The target is the ribosomal subunit interface protein from Candidatus Falkowbacteria.

Target sequence: MNIQIKSENLTLTPEIKAYAKEKVNALEKYLSDTQVIDCKVKLALVTNHHQKGDICECKLVLSLPKETLVVMKAEKDIFKAIDKVKDHMARSIEKYKEMR

Starting minibinder sequence: MSDEEERQRDRLEDIADEFQDEIQDIVQEFNAENPETEKEVEKELRSQQIFFRRLMDEMAENPENYEAYRRAMGGFHRRSLRRLRRLMRRLRRR

Predicted complex (target, then binder):
């Protein structure tokens, strides 16, 4: 699967990039009979006004035939955000397959 | 922190996770590919995390107020859902 990863206000270290690719590629088993038109990941760090509790966001946009699936999660930890996005997207893909 | 306080924080974190899932279900229900919609959803998620984190930190200092904090999270979330649903309906109508 061809994955485009970008970041906003967050250093995209090799570890973070590899983790995001690993988790998103794990979704391929749910898509074995489905063409993936596009796959985009945005990883972001958001600083709040109190400088406590920085927020890490992960957004995954998966473009499929006739429908685009979007999942966004915000967590204290970028790796947790990636995990939550992958888990929710897996459920969204199953729903997509059931409705076709 | 006592065992009860730790359990209370874990419960609020679980509730916060459930609230994020509800927001994502709304996004998927309306299948909103509009960049303005994505921007608004990101704003709501960010606002919730900031608010919920502040409440959980305050609870650590005032654990006897757990129910008030839980209710405040619920109220904030219901207002978020109402705003997003209204926006999504407006955009869907074109």
């Amino acid at each position: 699967m061809n994955i485009q990863i970008k970041s906003e206000n967050l250093t995209l270290t090799p570890e973070i990039k590899a983790y995001a690719k690993e988790k998103v590629n794990a979704l391929e088993k749910y898509l074995s009979d489905t063409q993936v038109i596009d796959c985009k990941v945005k990883l972001a760090l958001v600083t709040n006004h109190h400088q406590k509790g920085d927020i890490c966001e992960c957004k995954l946009v998966l473009s499929l035939p006739k429908e685009t699936l979007v999942v966004m999660k915000a967590e204290k930890d970028i790796f947790k955000a990636i995990d939550k996005v992958k888990d929710h997207m897996a459920r969204s893909i199953e729903k997509y397959k059931e409705m076709r | 922190m006592s065992d009860e306080e730790e359990r209370q924080r874990d419960r609020l974190e679980d509730i916060a996770d459930e609230f994020q899932d509800e927001i994502q279900d709304i996004v998927q229900e309306f299948n909103a590919e509009n960049p303005e919609t994505e921007k608004e959803v990101e704003k709501e998620l960010r606002s919730q995390q900031i608010f919920f984190r502040r409440l959980m930190d305050e609870m650590a200092e005032n654990p006897e107020n757990y129910e008030a904090y839980r209710r405040a999270m619920g109220g904030f979330h219901r207002r978020s859902l109402r705003r997003l649903r209204r926006l999504m309906r407006r955009l869907r109508r074109r």

All structures and binding outcomes here are computer predictions, and none has been measured experimentally.

## Round 1: Q49→L

Q: Q49, in the binder's second helix, rests against target I55 and A74. Will the target be bound less tightly after Q49→L?

A: No, about equally tightly, by prediction. L49 keeps A74 but loses I55, so added hydrophobicity may be offset by a poorer fit. Q49 stays.

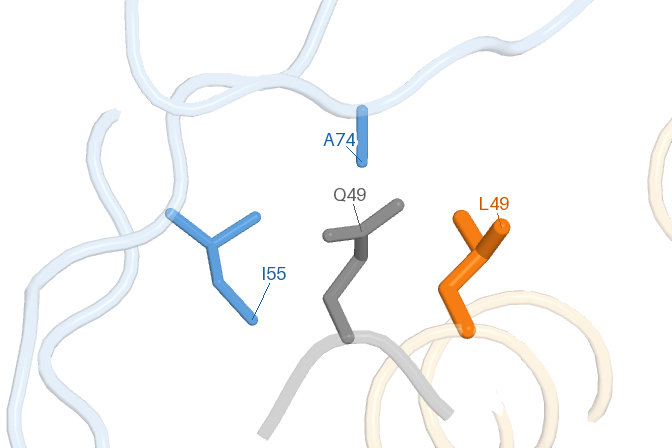
Q49→L beside target I55 and A74, with the old side chain gray, the new one orange and target residues blue. Only one of the repeated predictions is pictured each time, with dashes for its possible hydrogen bonds; the text counts only contacts that most of the models share.

## Round 2: Q49→V

Q: Starting again from Q49 against target I55 and A74, does Q49→V make the binder less sticky?

A: No, it is predicted to become stickier. V49 touches both residues, and binder R46 now reaches I55 too, although binder E42 loses its salt bridge to target K59. A compact nonpolar side chain seems to fit this patch best. V49 enters the working design.

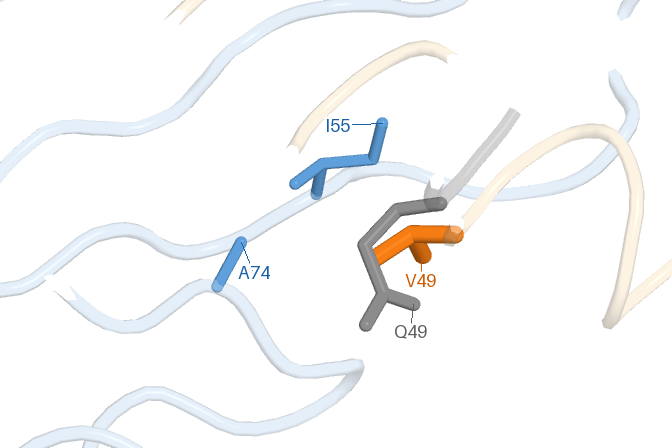
Q49→V with target I55 and A74.

## Round 3: I50→T

Q: Binder I50, next along the helix, also leans on target I55. What is the net effect of I50→T on binding?

A: Essentially none is predicted. The smaller, more polar T50 only grazes I55, which suggests that this contact contributes little. I50 stays.

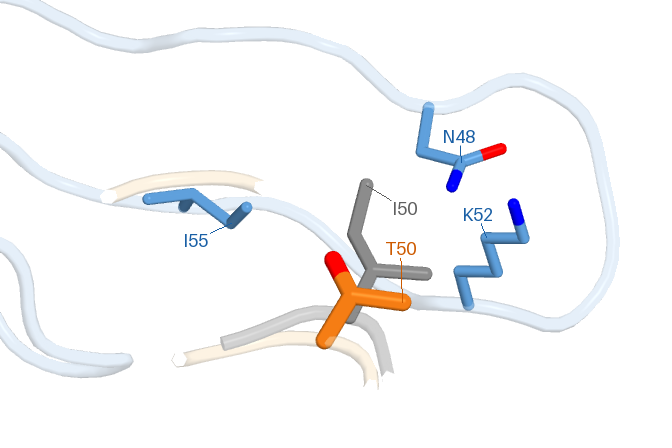
I50→T with target N48, K52 and I55.

## Round 4: D21→Q

Q: D21, in the binder's first helix, forms salt bridges with target K73 and R91 and sits hydrogen-bonded against H88. Will D21→Q loosen binding?

A: Yes, the predicted hold is weaker. The binder shifts, Q21 merely brushes target S92 and K95, and binder Q24 and V41 come away from target H88 and M72, respectively. A neutral amide probably cannot replace an acid among these basic residues. D21 stays.

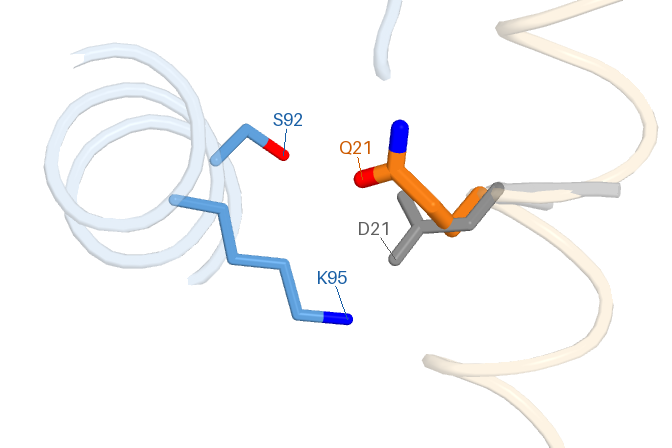
D21→Q with target S92 and K95, the old binder overlaid on the new pose.

## Round 5: I50→L

Q: With binder I50 still against target I55, does I50→L make the binder less sticky?

A: No, it is predicted to be about as sticky. L50 keeps the I55 contact, so the exact branching appears unimportant here. I50 is retained.

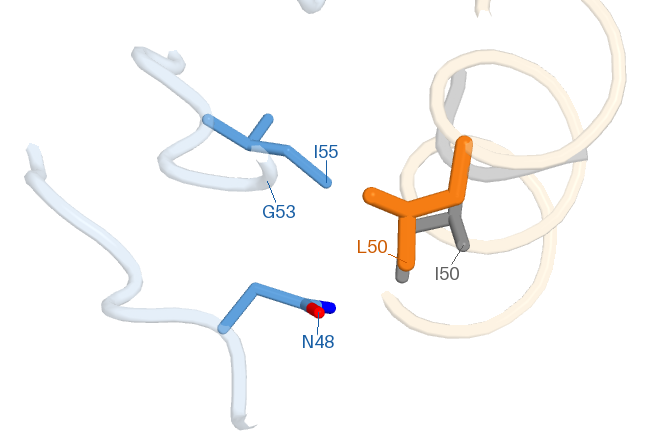
I50→L with target N48, G53 and I55.

## Round 6: E38→Q

Q: E38, in the binder's second helix, lies along target K59 and forms salt bridges with it and target K42. What is the net effect of E38→Q?

A: A predicted gain in binding. Q38 hydrogen-bonds to K59 and settles against target V70 and M72. Binder A32 also meets V70, while binder E42 switches its salt bridge from K42 to K59. A neutral amide likely tolerates the nonpolar surface better while still serving the lysine. Q38 joins the working design.

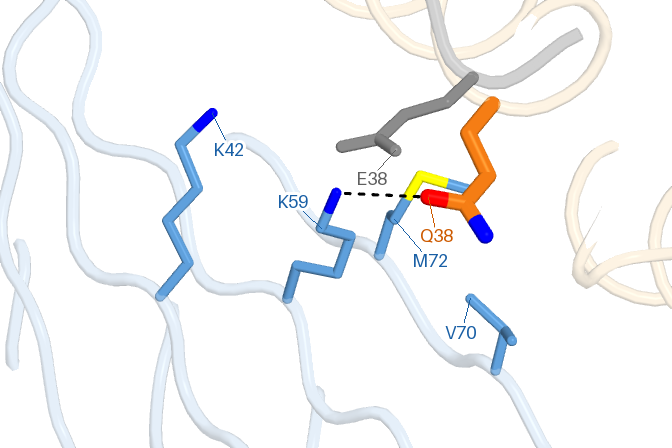
E38→Q with target K42, K59, V70 and M72.

## Round 7: E42→L

Q: Binder E42, a helical turn further on, pairs with target K59, touches M72 and lies near the like-charged E57. Will the target be held less tightly after E42→L?

A: Yes, far less tightly in the prediction. No reliable bound arrangement emerges, so new contacts cannot be read. The bridge to K59 may matter much more than any repulsion from E57. E42 stays.

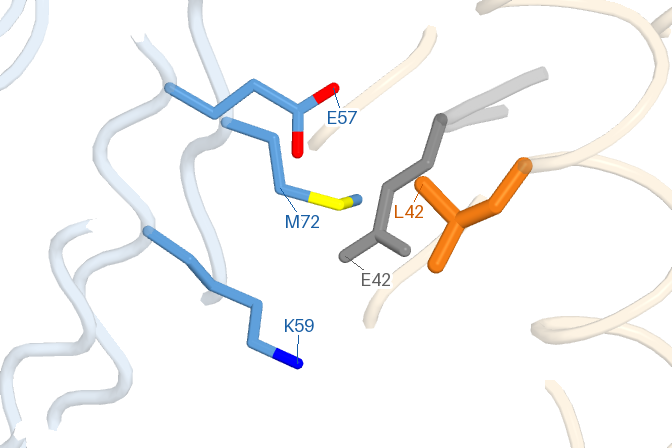
E42→L overlaid on the earlier design's pose, with target E57, K59 and M72.

## Round 8: E42→H

Q: E42→H puts a polar ring in place of the same acid beside target K59, M72 and E57. Does the binder become less sticky?

A: Yes, it is predicted to be much less sticky, again without a trustworthy placement. Histidine and leucine both lack negative charge, which suggests that polarity alone is insufficient here. E42 is kept.

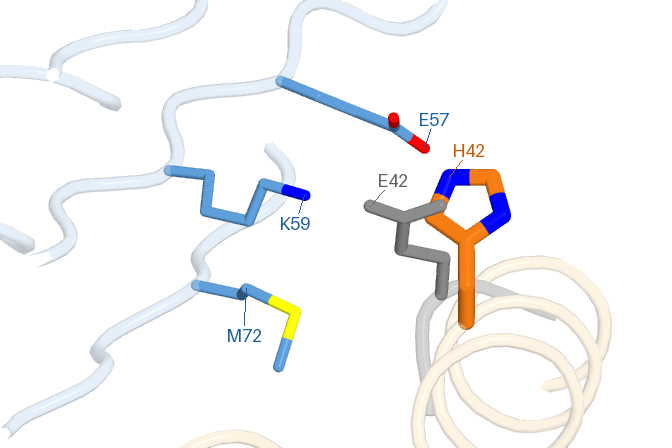
E42→H overlaid on the earlier design's pose, with target E57, K59 and M72.

## Round 9: R53→H

Q: R53, in the binder's second helix, rests on target G53 and hydrogen-bonds to the backbone of that residue and D54. What is the net effect of R53→H?

A: A predicted loss in binding. H53 only skims target I55, E75 and K76, and binder Q24, A32 and R46 also lose contacts. Histidine is probably too short to reach the target loop's backbone. R53 stays.

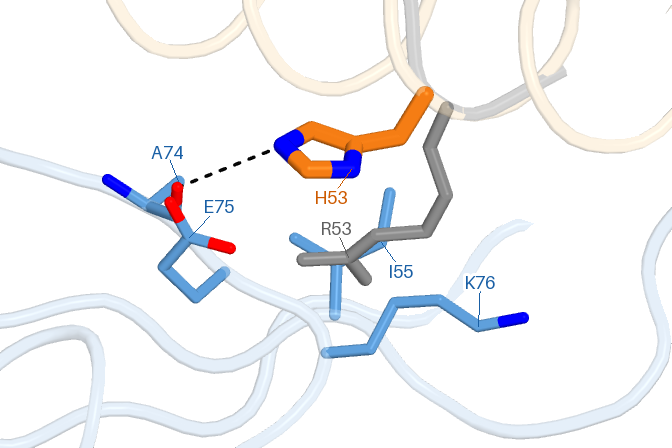
R53→H with target I55, A74, E75 and K76, the old binder overlaid on the new pose.

## Round 10: E13→D

Q: E13, early in the binder's first helix, forms a salt bridge with target K76. Will E13→D loosen binding?

A: No, predicted binding is about as tight. The shorter D13 finds no lasting partner, while binder Q20 gains contact with target K73. The bridge appears dispensable, but E13 remains.

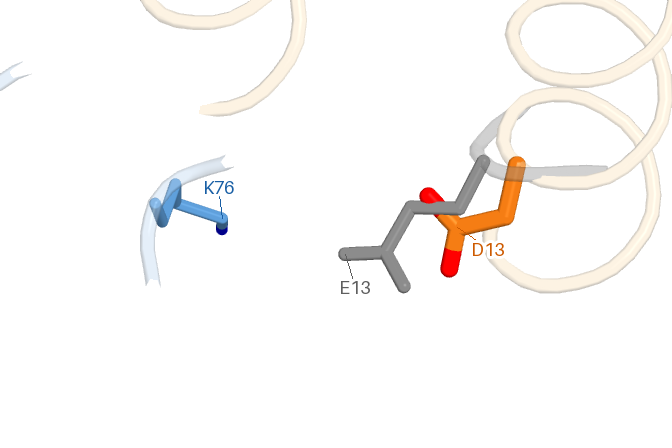
E13→D with target K76.

## Round 11: Q24→N

Q: Q24, in the binder's first helix, touches target V71 and H88 and hydrogen-bonds to the backbone of V70 and M72. Does Q24→N make the binder less sticky?

A: No, it is predicted to become much stickier. N24 keeps these contacts except the bond to V70. Binder D25 gains a salt bridge to target K95 and binder E42 regains one to target K42, though binder R53 eases off target G53. The shorter amide may let the helix sit more snugly against the target strand. N24 enters the working design.

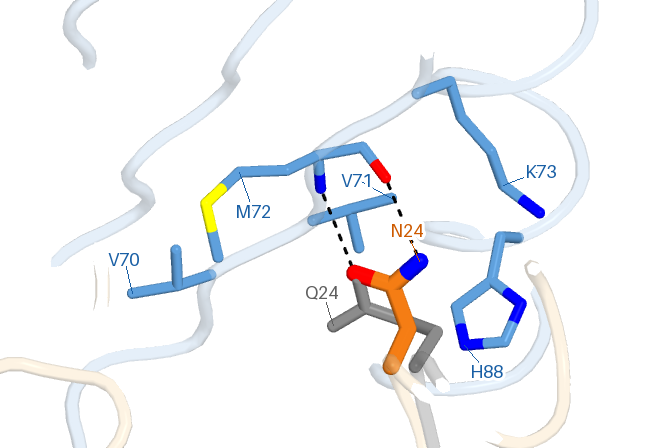
Q24→N with target V70, V71, M72, K73 and H88.

## Round 12: V41→I

Q: V41, in the binder's second helix, presses against target M72. What is the net effect of V41→I?

A: Binding is predicted to weaken. I41 still touches M72, and binder E42 now does too, but binder L45 loses target K73. The extra carbon may crowd a well-filled spot, though the contacts offer no clear explanation. V41 stays.

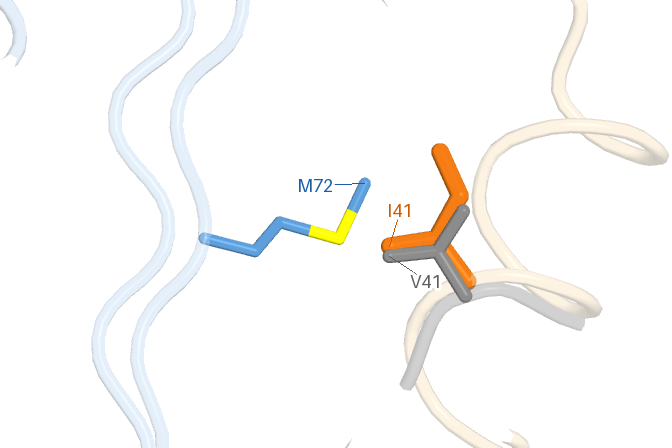
V41→I with target M72.

## Round 13: A32→R

Q: A32, in the loop between the binder's first two helices, touches target V70. Will the target be bound less tightly after A32→R?

A: Yes, less tightly, by prediction. R32 makes no stable contact and the binder moves. Binder D17 swaps target K84 for K73, and binder Q20 loses its backbone bond to target A74. A long, charged side chain probably fits poorly against valine. A32 stays.

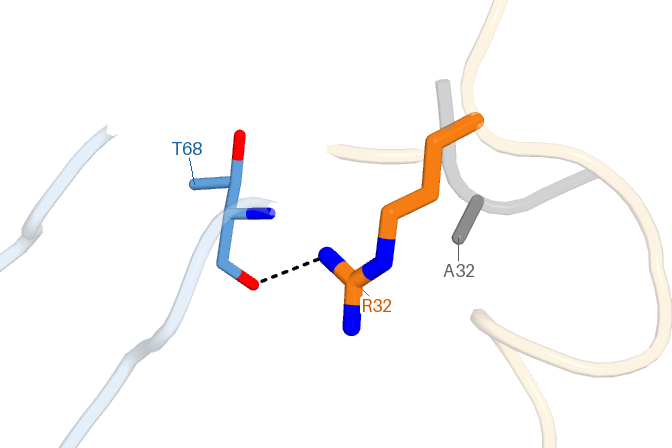
A32→R with target T68, the old binder overlaid on the new pose.

## Round 14: I50→Y

Q: I50→Y puts an aromatic ring where the binder's isoleucine meets target I55. Does the binder become less sticky?

A: No, its predicted stickiness is much the same. Y50 touches I55 and also target Q51, while binder L45 loses target K73. With threonine, leucine and tyrosine all tolerated, this position seems permissive. I50 remains.

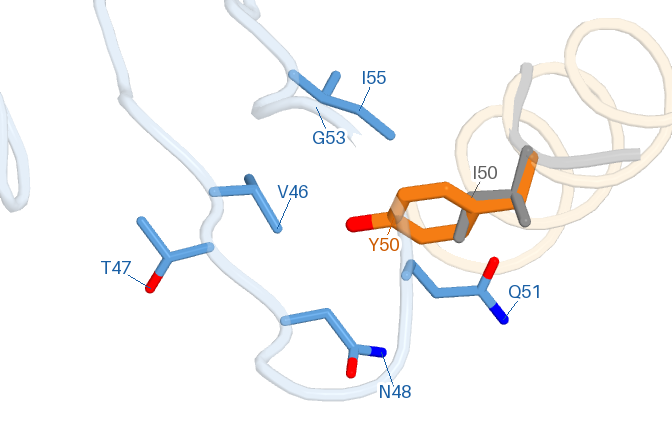
I50→Y with target V46, T47, N48, Q51, G53 and I55.

## Round 15: R53→L

Q: Binder R53 now hydrogen-bonds to the backbone of target K52 and D54. What is the net effect of R53→L?

A: A large predicted loss, with no dependable binding pose. Leucine's side chain cannot donate hydrogen bonds, and histidine also fell short, so this loop likely needs both reach and a donor. R53 is kept.

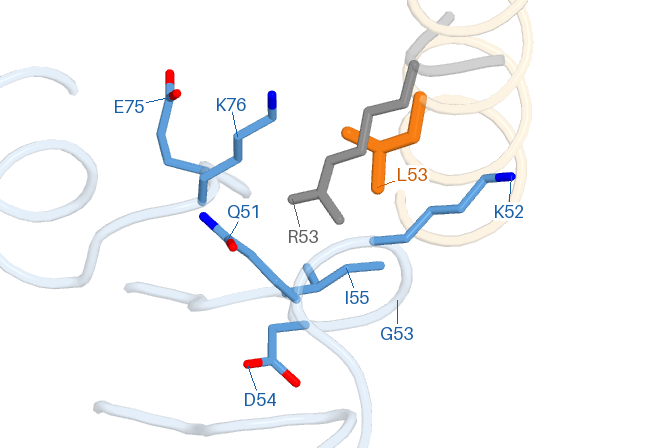
R53→L overlaid on the earlier design's pose, with target Q51, K52, G53, D54, I55, E75 and K76.

## Round 16: D21→H

Q: Binder D21 still engages target K73, H88 and R91. Will D21→H loosen binding?

A: Yes, greatly, according to the prediction. H21 has no consistent partner, the binder repositions, and its D17 and Q20 let go of target K84 and A74, respectively. As with glutamine, the missing negative charge is the likely cause, perhaps compounded by the ring's bulk. D21 is kept.

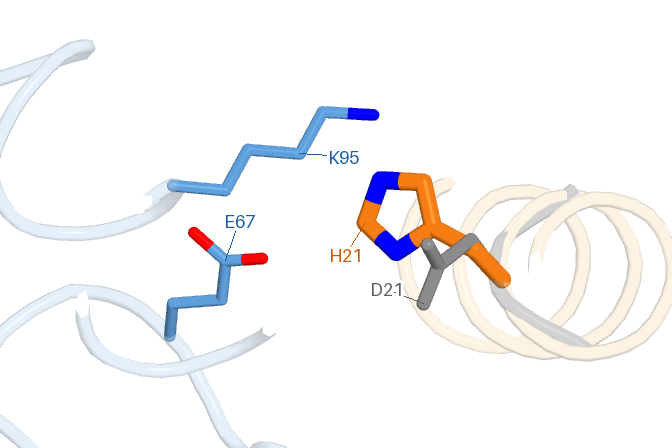
D21→H with target E67 and K95, the old binder overlaid on the new pose.

## Round 17: E44→I

Q: E44, in the binder's second helix, has no persistent contact with the target. Does E44→I make the binder less sticky?

A: No, it is predicted to be about equally sticky. I44 does not engage the target either, which probably explains the result. Elsewhere, target K95 trades binder D25 for binder E29. E44 stays.

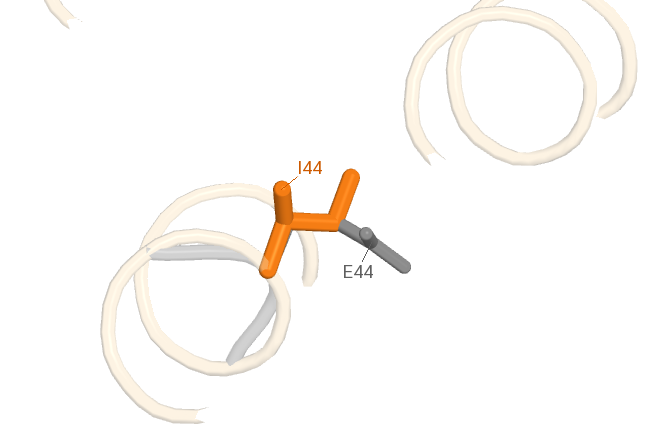
E44→I, with no target residue close enough to be drawn.

## Round 18: Q20→E

Q: Q20, in the binder's first helix, hydrogen-bonds to the backbone of target A74. What is the net effect of Q20→E?

A: A predicted loss in binding. E20 still bonds to A74, touches target K73 and forms a salt bridge with K84. However, the binder shifts: its Q28 leaves the backbone of target T68 and V70 for S92, and its A32 loses V70. The new charge may pull the helix out of alignment with the strand. Q20 stays.

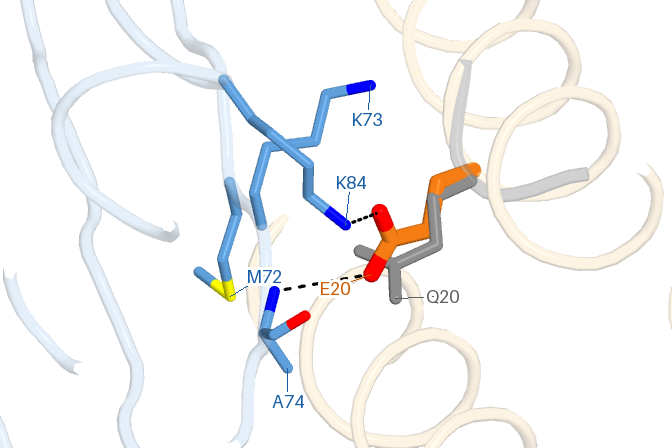
Q20→E with target M72, K73, A74 and K84.

## The resulting design

The best design carries Q24→N + E38→Q + Q49→V. It has a confidently modelled interface and is predicted to bind far better than the starting binder.

Final sequence: MSDEEERQRDRLEDIADEFQDEINDIVQEFNAENPETQKEVEKELRSQVIFFRRLMDEMAENPENYEAYRRAMGGFHRRSLRRLRRLMRRLRRR

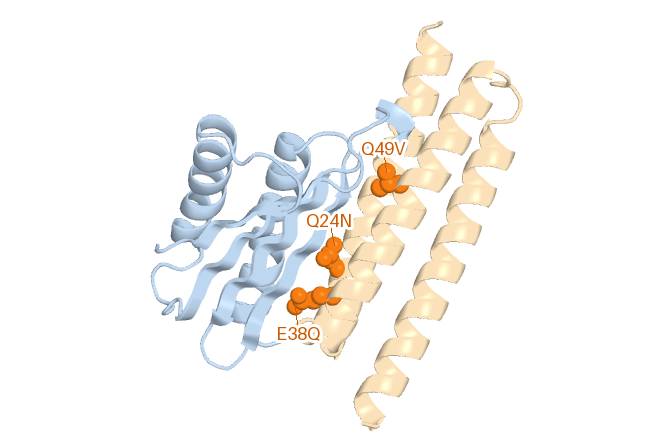
The whole final complex, with the target pale blue, the binder pale orange and side chains that differ from the start as orange spheres.

## What this target wants

The predictions favor an acid at binder position 21, facing target K73, H88 and R91, and another at position 42, facing target K42 and K59. They also favor arginine at binder position 53, reaching the backbone of target K52 and D54. Every replacement tried at these positions weakens predicted binding.

Along the target strand from V70 to A74, neutral amides and compact nonpolar side chains are preferred. Binder Q20 and N24 bond to the backbone, while binder Q38 covers target V70 and M72 and bonds to K59. The small A32, V41 and V49 of the binder fit against target V70, M72 and the I55/A74 patch, respectively. Binder positions 13, 44 and 50 accept the changes tried, without benefit.

The predictions argue against extra bulk at binder positions 32 and 41, and against acids at 20 and 38, where an available salt bridge seems to be worth less than a close fit along the strand.